# Swaps in a nanobody against a streptococcal thioesterase domain-containing protein

## The starting design and how it sits

The starting design is a 118-residue nanobody, modelled against the strands and loops of its target, a thioesterase domain-containing protein from Streptococcus.

Target sequence: MSDNHLHEIRVFENFDMVSFEKGHVIVTTEVVDKSLNYYGFAHGGYIFTLCDQISGLVSISTGFDAVTLQSSINYLKSGKLGDTLLIDGRCVHDGRTTKVVDVTVTNQLKQEVAKATFTMFVTGKRKDD

Starting binder sequence: QVQLVESGGGLVQPGGSLRLSCVDSRSISSYLYLNWYRQAPGKERELVAALIGGRRTYYADSVKGRFTISRDNAKNTVYLQMRDLKPEDTAVYYCNLEGRRPSDPSPWGQGTQVTVSS

The two are predicted to dock like this:
């Protein structure tokens, strides 16, 4: 069934939605064992996926579906097992065809774990207007 | 306009309990972090407990299992229940409530003194 040379990395199994406002979404989650890299810290891909998912939610909060066109991320501090991560996504450019979202990930001590920027490509307007 | 008021401190014997309160004139449900800090003489201010995003809690190792942070949104009050107090817990205790943006003002109150002596 599964290939043990590749292991599952799990994301968003225990999140709480803190805020969902137009252009600004805040979520918290806890780093769990299934989110760790080989060295026992939060996997870089796990952190990235948190940011990417939040960027999508920020786009939705402005009334549009969007997909990731480009991103950059800087990993500033390791996430540890049991850390509470707060992911704060803010739309900084709300364009007709693109949206730019800044994402900050902080731990429970308010130390920055990562900072990212996502350029989102608009794929359509959401249908409940 | 914003005034944080800490209360509930006092003199207590080792092993005793106190419940600290922090009242804010604004709705505490709008804050991202509800924090309790303490500062002992000659030491830096340290975070001892936090309620993050309304649900998740943090405790410093030195107080874990003895202190409990909670809130009552209807009373705009944040609590710190302290049990099994030790002389090392002697400090001025401050609450500090932080908004959802880093630039939001986060003023300090006067604090409340906790003294644990045998």
């Amino acid at each position: 069934m599964s290939d043990n040379h590749l292991h599952e990395i799990r994301v968003f199994e225990n999140f709480d939605m803190v805020s969902f406002e137009k252009g600004h979404v805040i979520v918290t989650t806890e780093v769990v064992d299934k989110s760790l890299n080989y060295y026992g810290f939060a996997h870089g891909g796990y952190i990235f996926t948190l940011c990417d998912q939040i960027s999508g939610l920020v786009s939705i909060s402005t009334g549009f579906d969007a997909v990731t066109l480009q991103s950059s991320i800087n990993y500033l501090k390791s996430g540890k097992l049991g850390d509470t991560l707060l992911i704060d996504g803010r739309c900084v450019h709300d364009g007709r065809t693109t949206k730019v979202v800044d994402v900050t990930v902080t731990n429970q001590l308010k130390q920055e774990v990562a900072k990212a920027t996502f350029t989102m490509f608009v794929t359509g307007k959401r249908k409940d207007d | 306009q914003v005034q944080l008021v800490e209360s509930g401190g006092g003199l207590v014997q080792p092993g005793g309990s106190l419940r600290l309160s922090c009242v804010d004139s604004r709705s505490i449900s709008s804050y991202l972090y509800l924090n309790w800090y303490r500062q002992a003489p000659g030491k830096e201010r340290e975070l001892v407990a936090a309620l993050i995003g309304g649900r998740r809690t943090y405790y410093a190792d030195s107080v874990k299992g003895r202190f409990t942070i909670s809130r009552d949104n209807a009373k705009n009050t944040v609590y710190l229940q302290m049990r099994d107090l030790k002389p090392e817990d002697t400090a001025v205790y401050y609450c500090n409530l932080e908004g959802r943006r880093p630039s939001d003002p986060s003023p300090w109150g006067q604090g409340t003194q906790v003294t644990v002596s045998s």

Nothing here is measured: every structure and every effect on binding is a computed prediction. Residues are numbered sequentially along each chain, without an antibody numbering scheme.

In the binder's CDR2, Arg56 forms a salt bridge with target Asp16, hydrogen-bonds to Thr28 and the backbone of Asn14, and rests against Thr28, Thr29 and Thr84. Binder Arg55 also pairs with target Asp16. Binder Ile52 meets target Thr84 and Gln108, while binder Tyr58 lies against target Gln108 and Leu109. Framework Leu47 touches that leucine too.

Target Lys110 has several binder partners: Tyr33 of CDR1 leans on it, framework Tyr37 hydrogen-bonds to it, and Glu98 of CDR3 pairs with its charge. Binder Leu32 contacts target Leu86, and binder Arg100 reaches target Glu21 and Ile26.

Each candidate carries a swap in the binder and is compared with the template, meaning the best design so far.

## Arg56→His

If Arg56→His goes into the binder, is the complex more or less stable?

Prediction: Far less stable, so the template stays. Arginine's long, charged side chain ties together target Asn14, Asp16 and Thr28. Histidine is shorter and mostly neutral, and probably cannot span that network. The candidate has no reliable placement on the target.

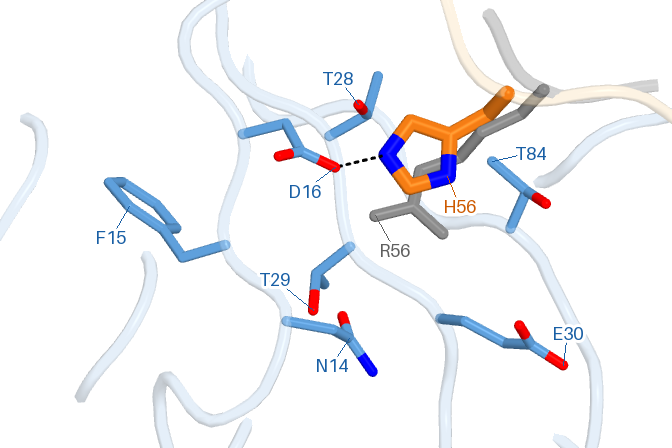
Arg56→His, with the old side chain in gray, the new in orange, and target residues including Asn14, Asp16 and Thr28 in blue. Each close-up shows one of several predicted models, with close polar atoms joined by dashes; the description keeps to bonds found in a majority of the models.

## Asn96→Asp

Is Asn96→Asp expected to increase affinity for the target?

Prediction: Yes, an increase is expected, and this becomes the template. At the base of CDR3, asparagine has no lasting target contact, whereas the similarly sized aspartate forms a salt bridge with target Lys110. The benefit may also reflect shifts elsewhere: binder Leu32 gains target Ile26, and binder Tyr33 gains target Leu86 and a hydrogen bond to the Asn107 backbone. Binder Tyr58 lets go of target Leu109.

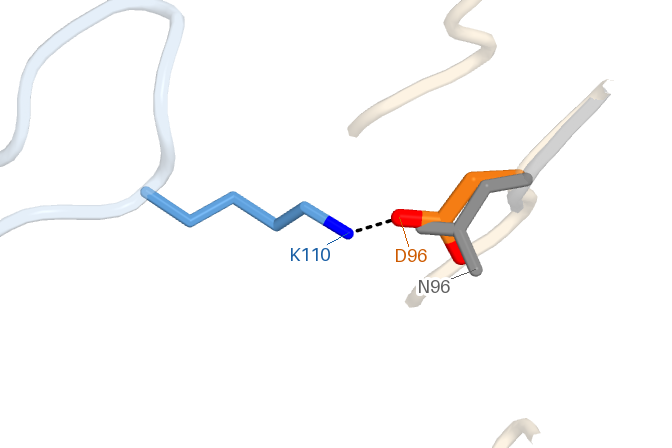
Asn96→Asp beside target Lys110, with the old binder overlaid on the new pose.

## Leu97→Asn

Does the Leu97→Asn candidate hold the target more tightly?

Prediction: Seemingly not; its modelled grip stays similar, and the template keeps leucine. Neither side chain makes a persistent target contact from this CDR3 position, which fits the lack of change.

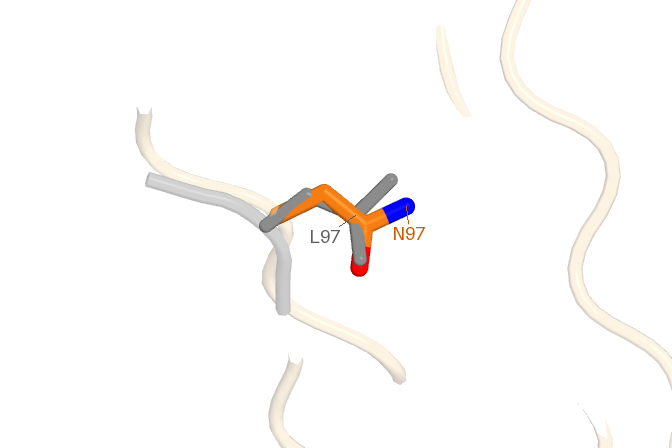
Leu97→Asn, with no target residue near enough to draw.

## Tyr58→Ser

Is there any binding penalty from Tyr58→Ser?

Prediction: Yes, a penalty is predicted, so tyrosine stays. Both residues touch target Gln108 from CDR2, so the contact partner alone does not explain the loss. A broad aromatic ring plausibly covers the glutamine better than a small serine can.

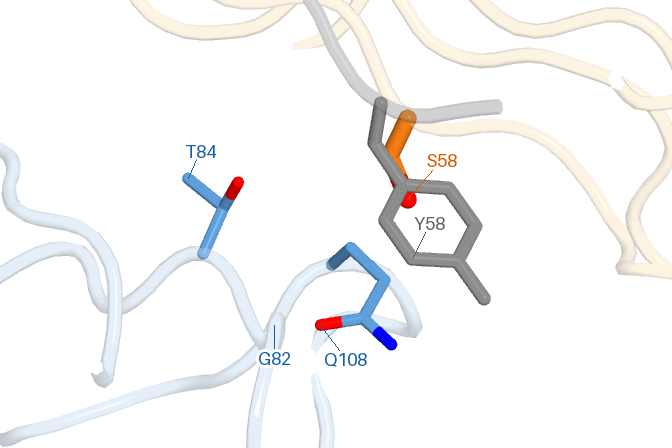
Tyr58→Ser near target Gly82, Thr84 and Gln108.

## Glu98→Gly

Suppose a binder must be at least as good as the template. Does Glu98→Gly clear that bar?

Prediction: Yes, it is computed to surpass it, and the swap is kept. Glutamate lies against target Lys110 and forms a salt bridge with it, while glycine makes no lasting contact. Losing these interactions does not explain a gain. With binder Asp96 already paired to the lysine, a second acid may be redundant, or glycine may let CDR3 bend more comfortably.

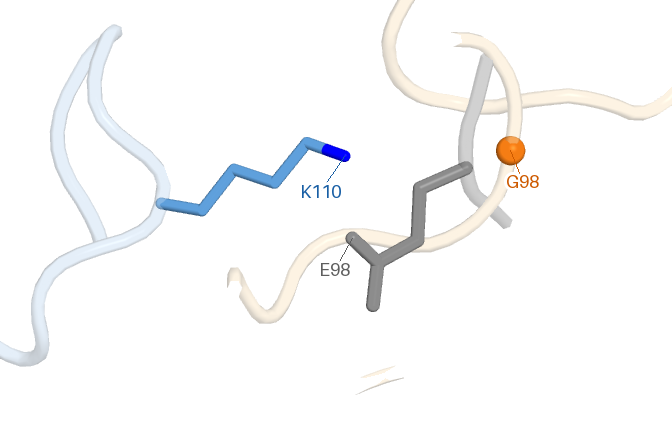
Glu98→Gly beside target Lys110.

## Leu97→Asn beside Gly98

With glycine now at binder position 98, does Leu97→Asn make the complex more or less stable?

Prediction: More stable, and the template now carries Asn96→Asp/Leu97→Asn/Glu98→Gly. Leucine has no regular target partner, and asparagine only grazes target Lys110, so the effect is probably indirect. Binder Ile52 gains contact with target Leu86, and binder Arg100 with target Thr104, although the salt bridges from binder Arg55 to target Asp16 and binder Asp96 to target Lys110 disappear. The same swap is neutral beside Glu98, so its value appears to depend on its neighbour.

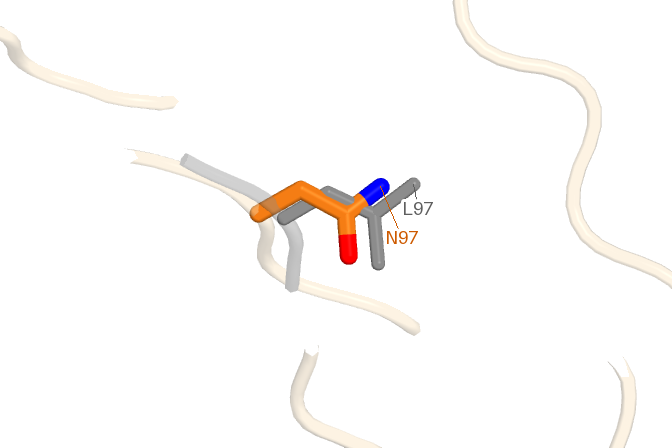
Leu97→Asn, with no target residue within drawing range.

## Tyr33→Phe

Should Tyr33→Phe raise the binder's affinity?

Prediction: No; a decrease is expected, and tyrosine stays. In the template, this CDR1 ring sits against target Leu86, Gln108 and Lys110, with hydrogen bonds to Thr106 and the Asn107 backbone. Phenylalanine keeps the ring contacts but loses those bonds, pointing to the hydroxyl as the useful difference. The backbone hydrogen bond from binder Gly99 to target Lys110 also goes.

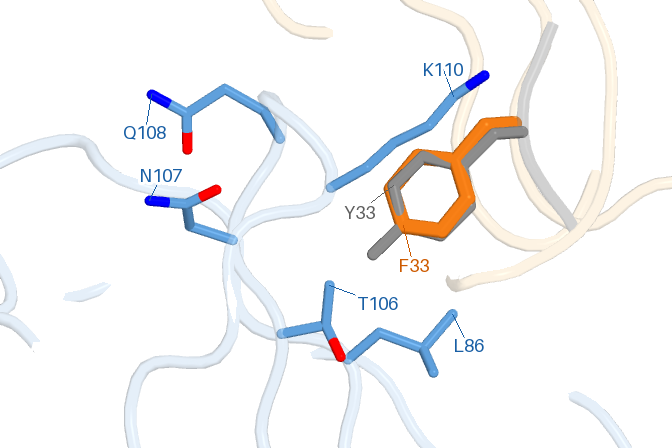
Tyr33→Phe among target Leu86, Thr106, Asn107, Gln108 and Lys110.

## Tyr33→Met

Does Tyr33→Met give a tighter hold on the target?

Prediction: Seemingly not; the modelled grip loosens, and the swap is dropped. The binder docks differently, with methionine against target Val18 and Leu86. A flexible, nonpolar chain cannot reproduce tyrosine's hydrogen bonds to target Thr106 and Asn107, which may help set the binder's orientation.

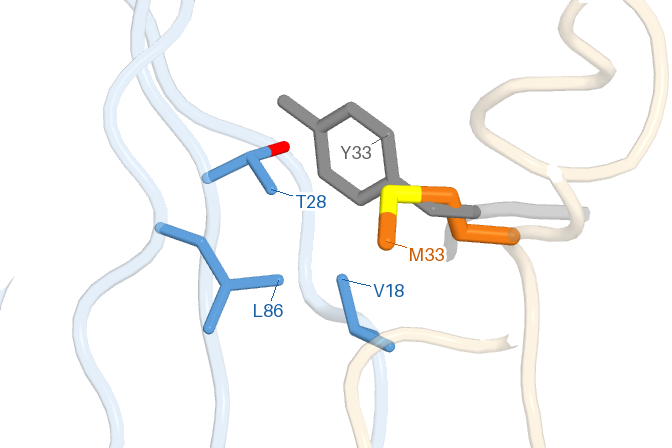
Tyr33→Met near target Val18, Thr28 and Leu86, with the old binder overlaid on the new pose.

## Tyr33→Ile

Does Tyr33→Ile carry a binding penalty?

Prediction: Yes, a large one is predicted, so the template stands. No dependable docking emerges, leaving the new contacts unknown. Isoleucine lacks both the flat ring and the hydroxyl, and its branching near the backbone may fit poorly beside target Leu86 and Gln108.

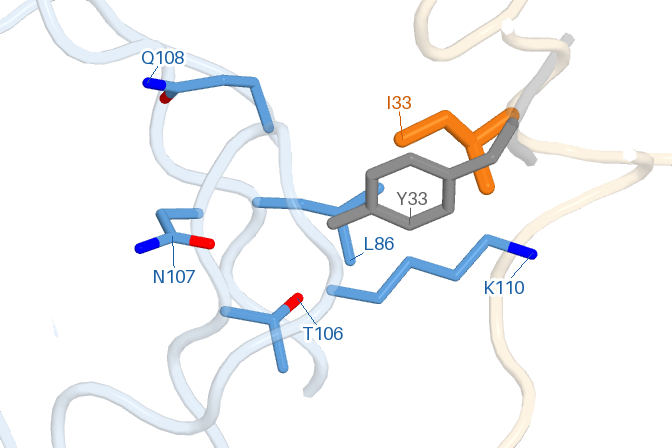
Tyr33→Ile overlaid on the template's pose, near target Leu86, Thr106 and Gln108.

## Leu32→Asp

Is the Leu32→Asp candidate at least as good as the template?

Prediction: No, it falls far short and is set aside. This CDR1 leucine rests on a hydrophobic patch formed by target Ile26 and Leu86. With aspartate, the binder finds no convincing position, plausibly because burying a charge against nonpolar side chains is costly.

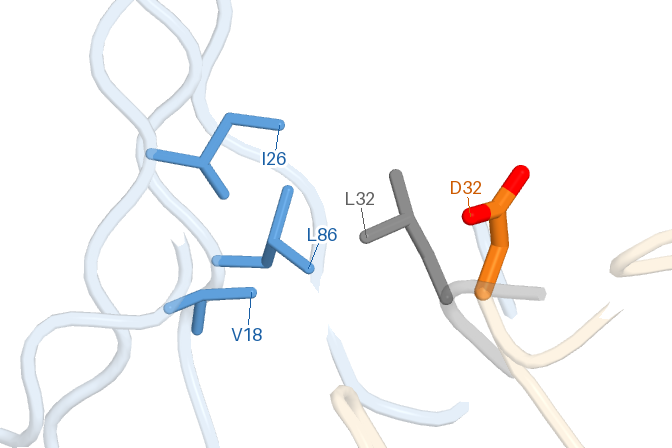
Leu32→Asp overlaid on the template's pose, near target Val18, Ile26 and Leu86.

## Asn97→Arg

Is the complex more or less stable with Asn97→Arg?

Prediction: Much less stable, so asparagine remains. Either residue merely brushes target Lys110, but the surroundings change. Binder Asn35 loses its hydrogen bond to the target Gln108 backbone, binder Gly99 its bond to Lys110, and binder Arg100 its packing against target Asp88. Binder Arg55 regains its bridge to target Asp16. A bulky positive residue may disturb how CDR3 sits beside the lysine.

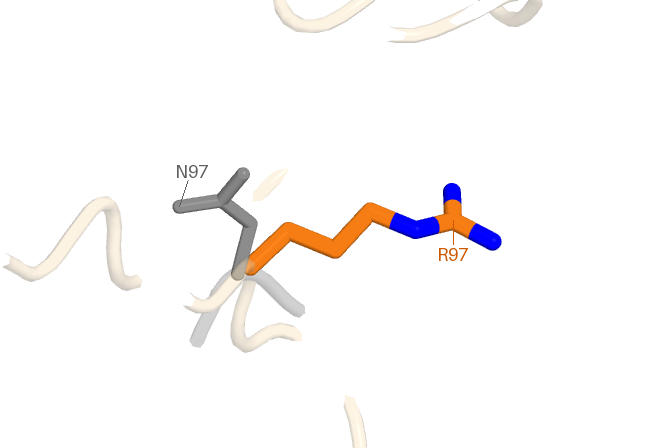
Asn97→Arg, with no target residue close enough to show.

## Leu32→Tyr

Is higher affinity expected from Leu32→Tyr?

Prediction: No; a large decrease is expected, and leucine stays. Tyrosine keeps target Ile26 and Leu86 and adds Val18, while binder Asp96 regains its bridge to target Lys110. However, binder Arg100 loses its packing and salt bridge with target Asp88, and binder Gly99 loses its bond to Lys110. The larger ring may gain local contact by pushing CDR3 out of place.

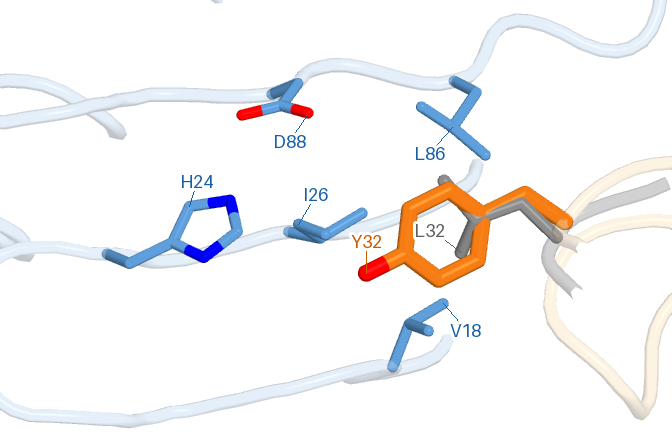
Leu32→Tyr among target Val18, His24, Ile26, Leu86 and Asp88.

## Leu32→Phe

Does the Leu32→Phe candidate grip the target more firmly?

Prediction: Seemingly not; its computed hold is far looser, and the template is unchanged. Like leucine, phenylalanine meets target Ile26 and Leu86. Binder Gly99 loses its bond to target Lys110 and binder Arg100 leaves target Thr104, though binder Arg55 and Asp96 gain contacts with target Asp16 and Lys110, respectively. Both aromatic swaps fare badly, suggesting that ring bulk is the problem.

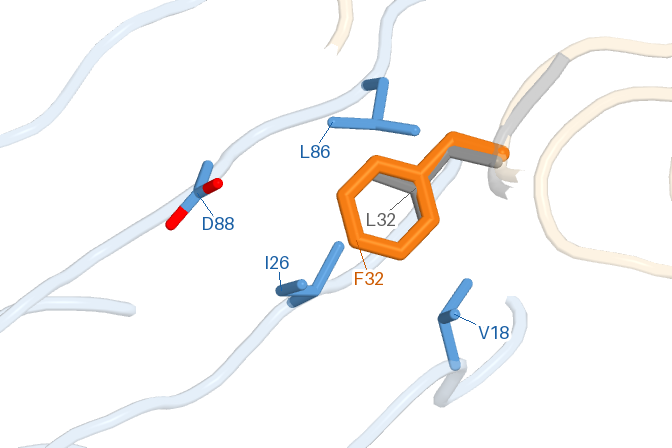
Leu32→Phe near target Val18, Ile26, Leu86 and Asp88.

## Asp96→Thr

Is there a cost to binding from Asp96→Thr?

Prediction: Yes, a heavy one is predicted, so aspartate stays. It only skims target Lys110 in this template, and threonine has no lasting contact. Yet the swap removes the links from binder Asn35 and Gly99 to target Gln108 and Lys110, along with binder Arg100's packing on target Asp88. New bonds from binder Arg55 to target Asp16 and binder Ser106 to Lys110 do not compensate. Aspartate also outperforms asparagine in the starting design, so negative charge near the lysine may help even without a steady salt bridge.

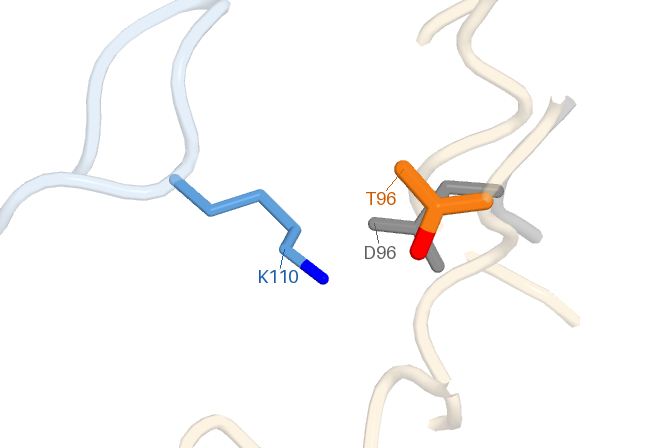
Asp96→Thr beside target Lys110.

## Arg56→Asn

Does Arg56→Asn meet the standard set by the template?

Prediction: No, it falls short, and arginine stays. Asparagine touches and hydrogen-bonds to target Thr84 but gives up Asn14, Asp16, Thr28 and Thr29. As with histidine, a shorter polar residue seems unable to replace arginine's reach and charge.

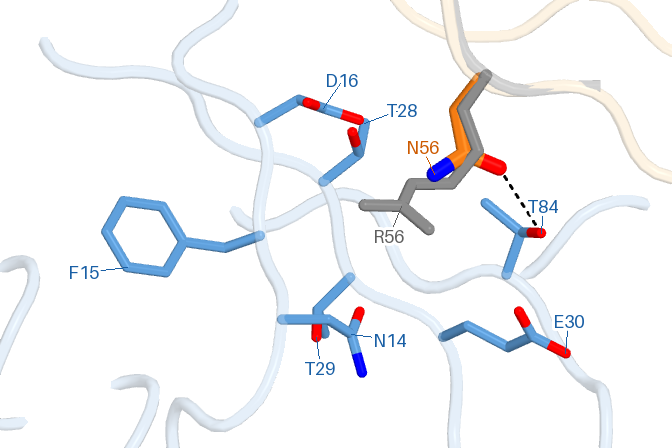
Arg56→Asn near target Asn14, Asp16, Thr28, Thr29 and Thr84.

## Tyr33→His

If Tyr33→His enters the binder, does the complex gain or lose stability?

Prediction: It loses a great deal, and the template stands. The binder shifts to another pose, with histidine against target Val18 and Thr28 instead of tyrosine's partners. Histidine can form hydrogen bonds, but its smaller ring probably cannot reach where the hydroxyl does.

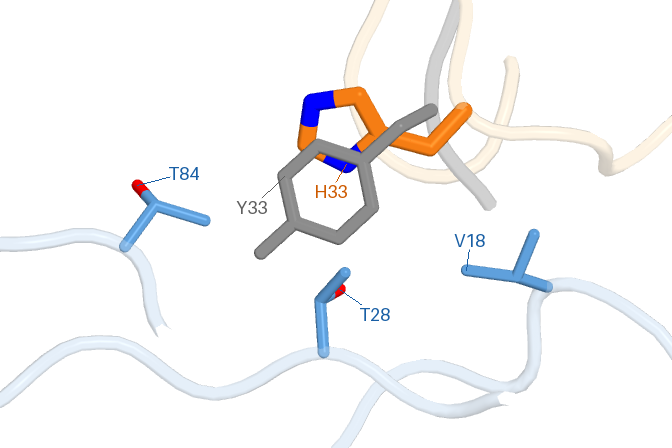
Tyr33→His near target Val18, Thr28 and Thr84, with the old binder overlaid on the new pose.

## Ile52→Val

Is Ile52→Val expected to improve affinity?

Prediction: No; little change is expected, and isoleucine remains. One carbon smaller, valine keeps this CDR2 position against target Thr84 and Leu86 but loses Gln108. Binder Asp96 regains its bridge to target Lys110 as binder Gly99 loses its bond there. Losing the Gly99 bond is therefore not always costly, and may not by itself explain the earlier setbacks.

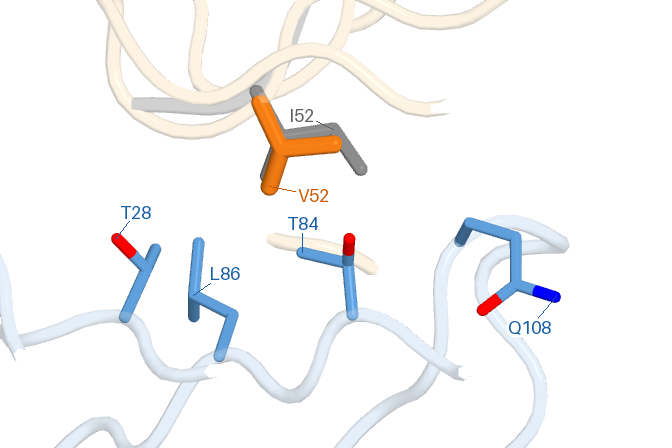
Ile52→Val near target Thr28, Thr84, Leu86 and Gln108.

## Ile52→Pro

Does the Ile52→Pro candidate hold on more tightly?

Prediction: Seemingly not; its modelled grip loosens sharply, and the swap is dropped. Isoleucine contacts target Thr84, Leu86 and Gln108, whereas the proline candidate cannot be placed with confidence. Since the smaller valine is tolerated, the likelier cause is proline's constrained backbone and missing amide hydrogen, which could distort CDR2.

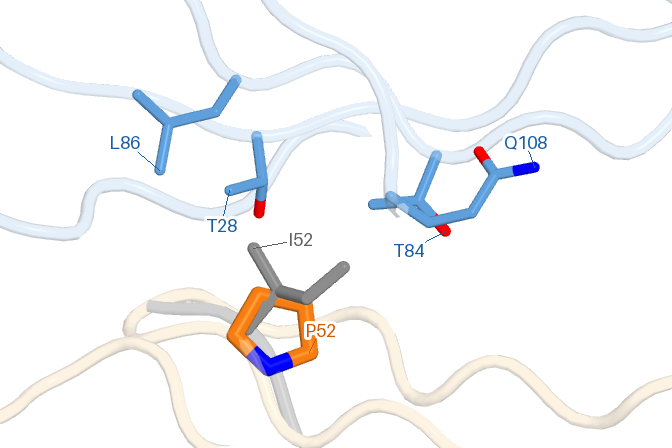
Ile52→Pro overlaid on the template's pose, near target Thr84, Leu86 and Gln108.

## Asn96→Asp/Leu97→Asn/Glu98→Gly

The best design overall carries these three CDR3 swaps. It is predicted to be far better than the starting design, and its interface is modelled with confidence.

Final binder sequence: QVQLVESGGGLVQPGGSLRLSCVDSRSISSYLYLNWYRQAPGKERELVAALIGGRRTYYADSVKGRFTISRDNAKNTVYLQMRDLKPEDTAVYYCDNGGRRPSDPSPWGQGTQVTVSS

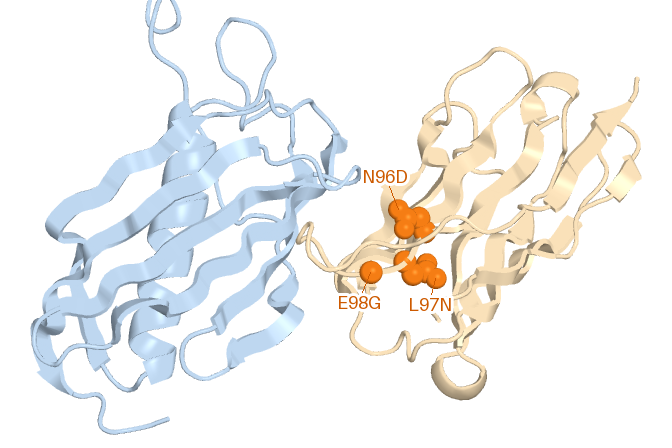
The final complex, with the target in pale blue, the binder in pale orange, and the side chains changed by Asn96→Asp/Leu97→Asn/Glu98→Gly as orange spheres.

## What this target wants from a binder

The predictions favor three anchors in CDR1 and CDR2. Binder position 56 suits arginine, long and positive, reaching target Asp16, Asn14 and Thr28. Position 33 suits tyrosine, with its ring against target Leu86, Gln108 and Lys110 and its hydroxyl toward Thr106 and Asn107. Position 32 suits a medium-sized aliphatic residue, leucine, on target Ile26 and Leu86. In support, they favor isoleucine or valine at binder position 52 and tyrosine over serine at 58.

In CDR3 they favor Asp96, Asn97 and Gly98. These residues hardly touch the target and may instead position binder Gly99 at target Lys110 and binder Arg100 at target Asp88 and Thr104.

The predictions argue against shortening binder Arg56, replacing Tyr33, or placing an acid or aromatic ring at 32, proline at 52, threonine at 96 or arginine at 97. An added salt bridge is not enough on its own: several disfavored candidates gain one, while two of the retained swaps give one up.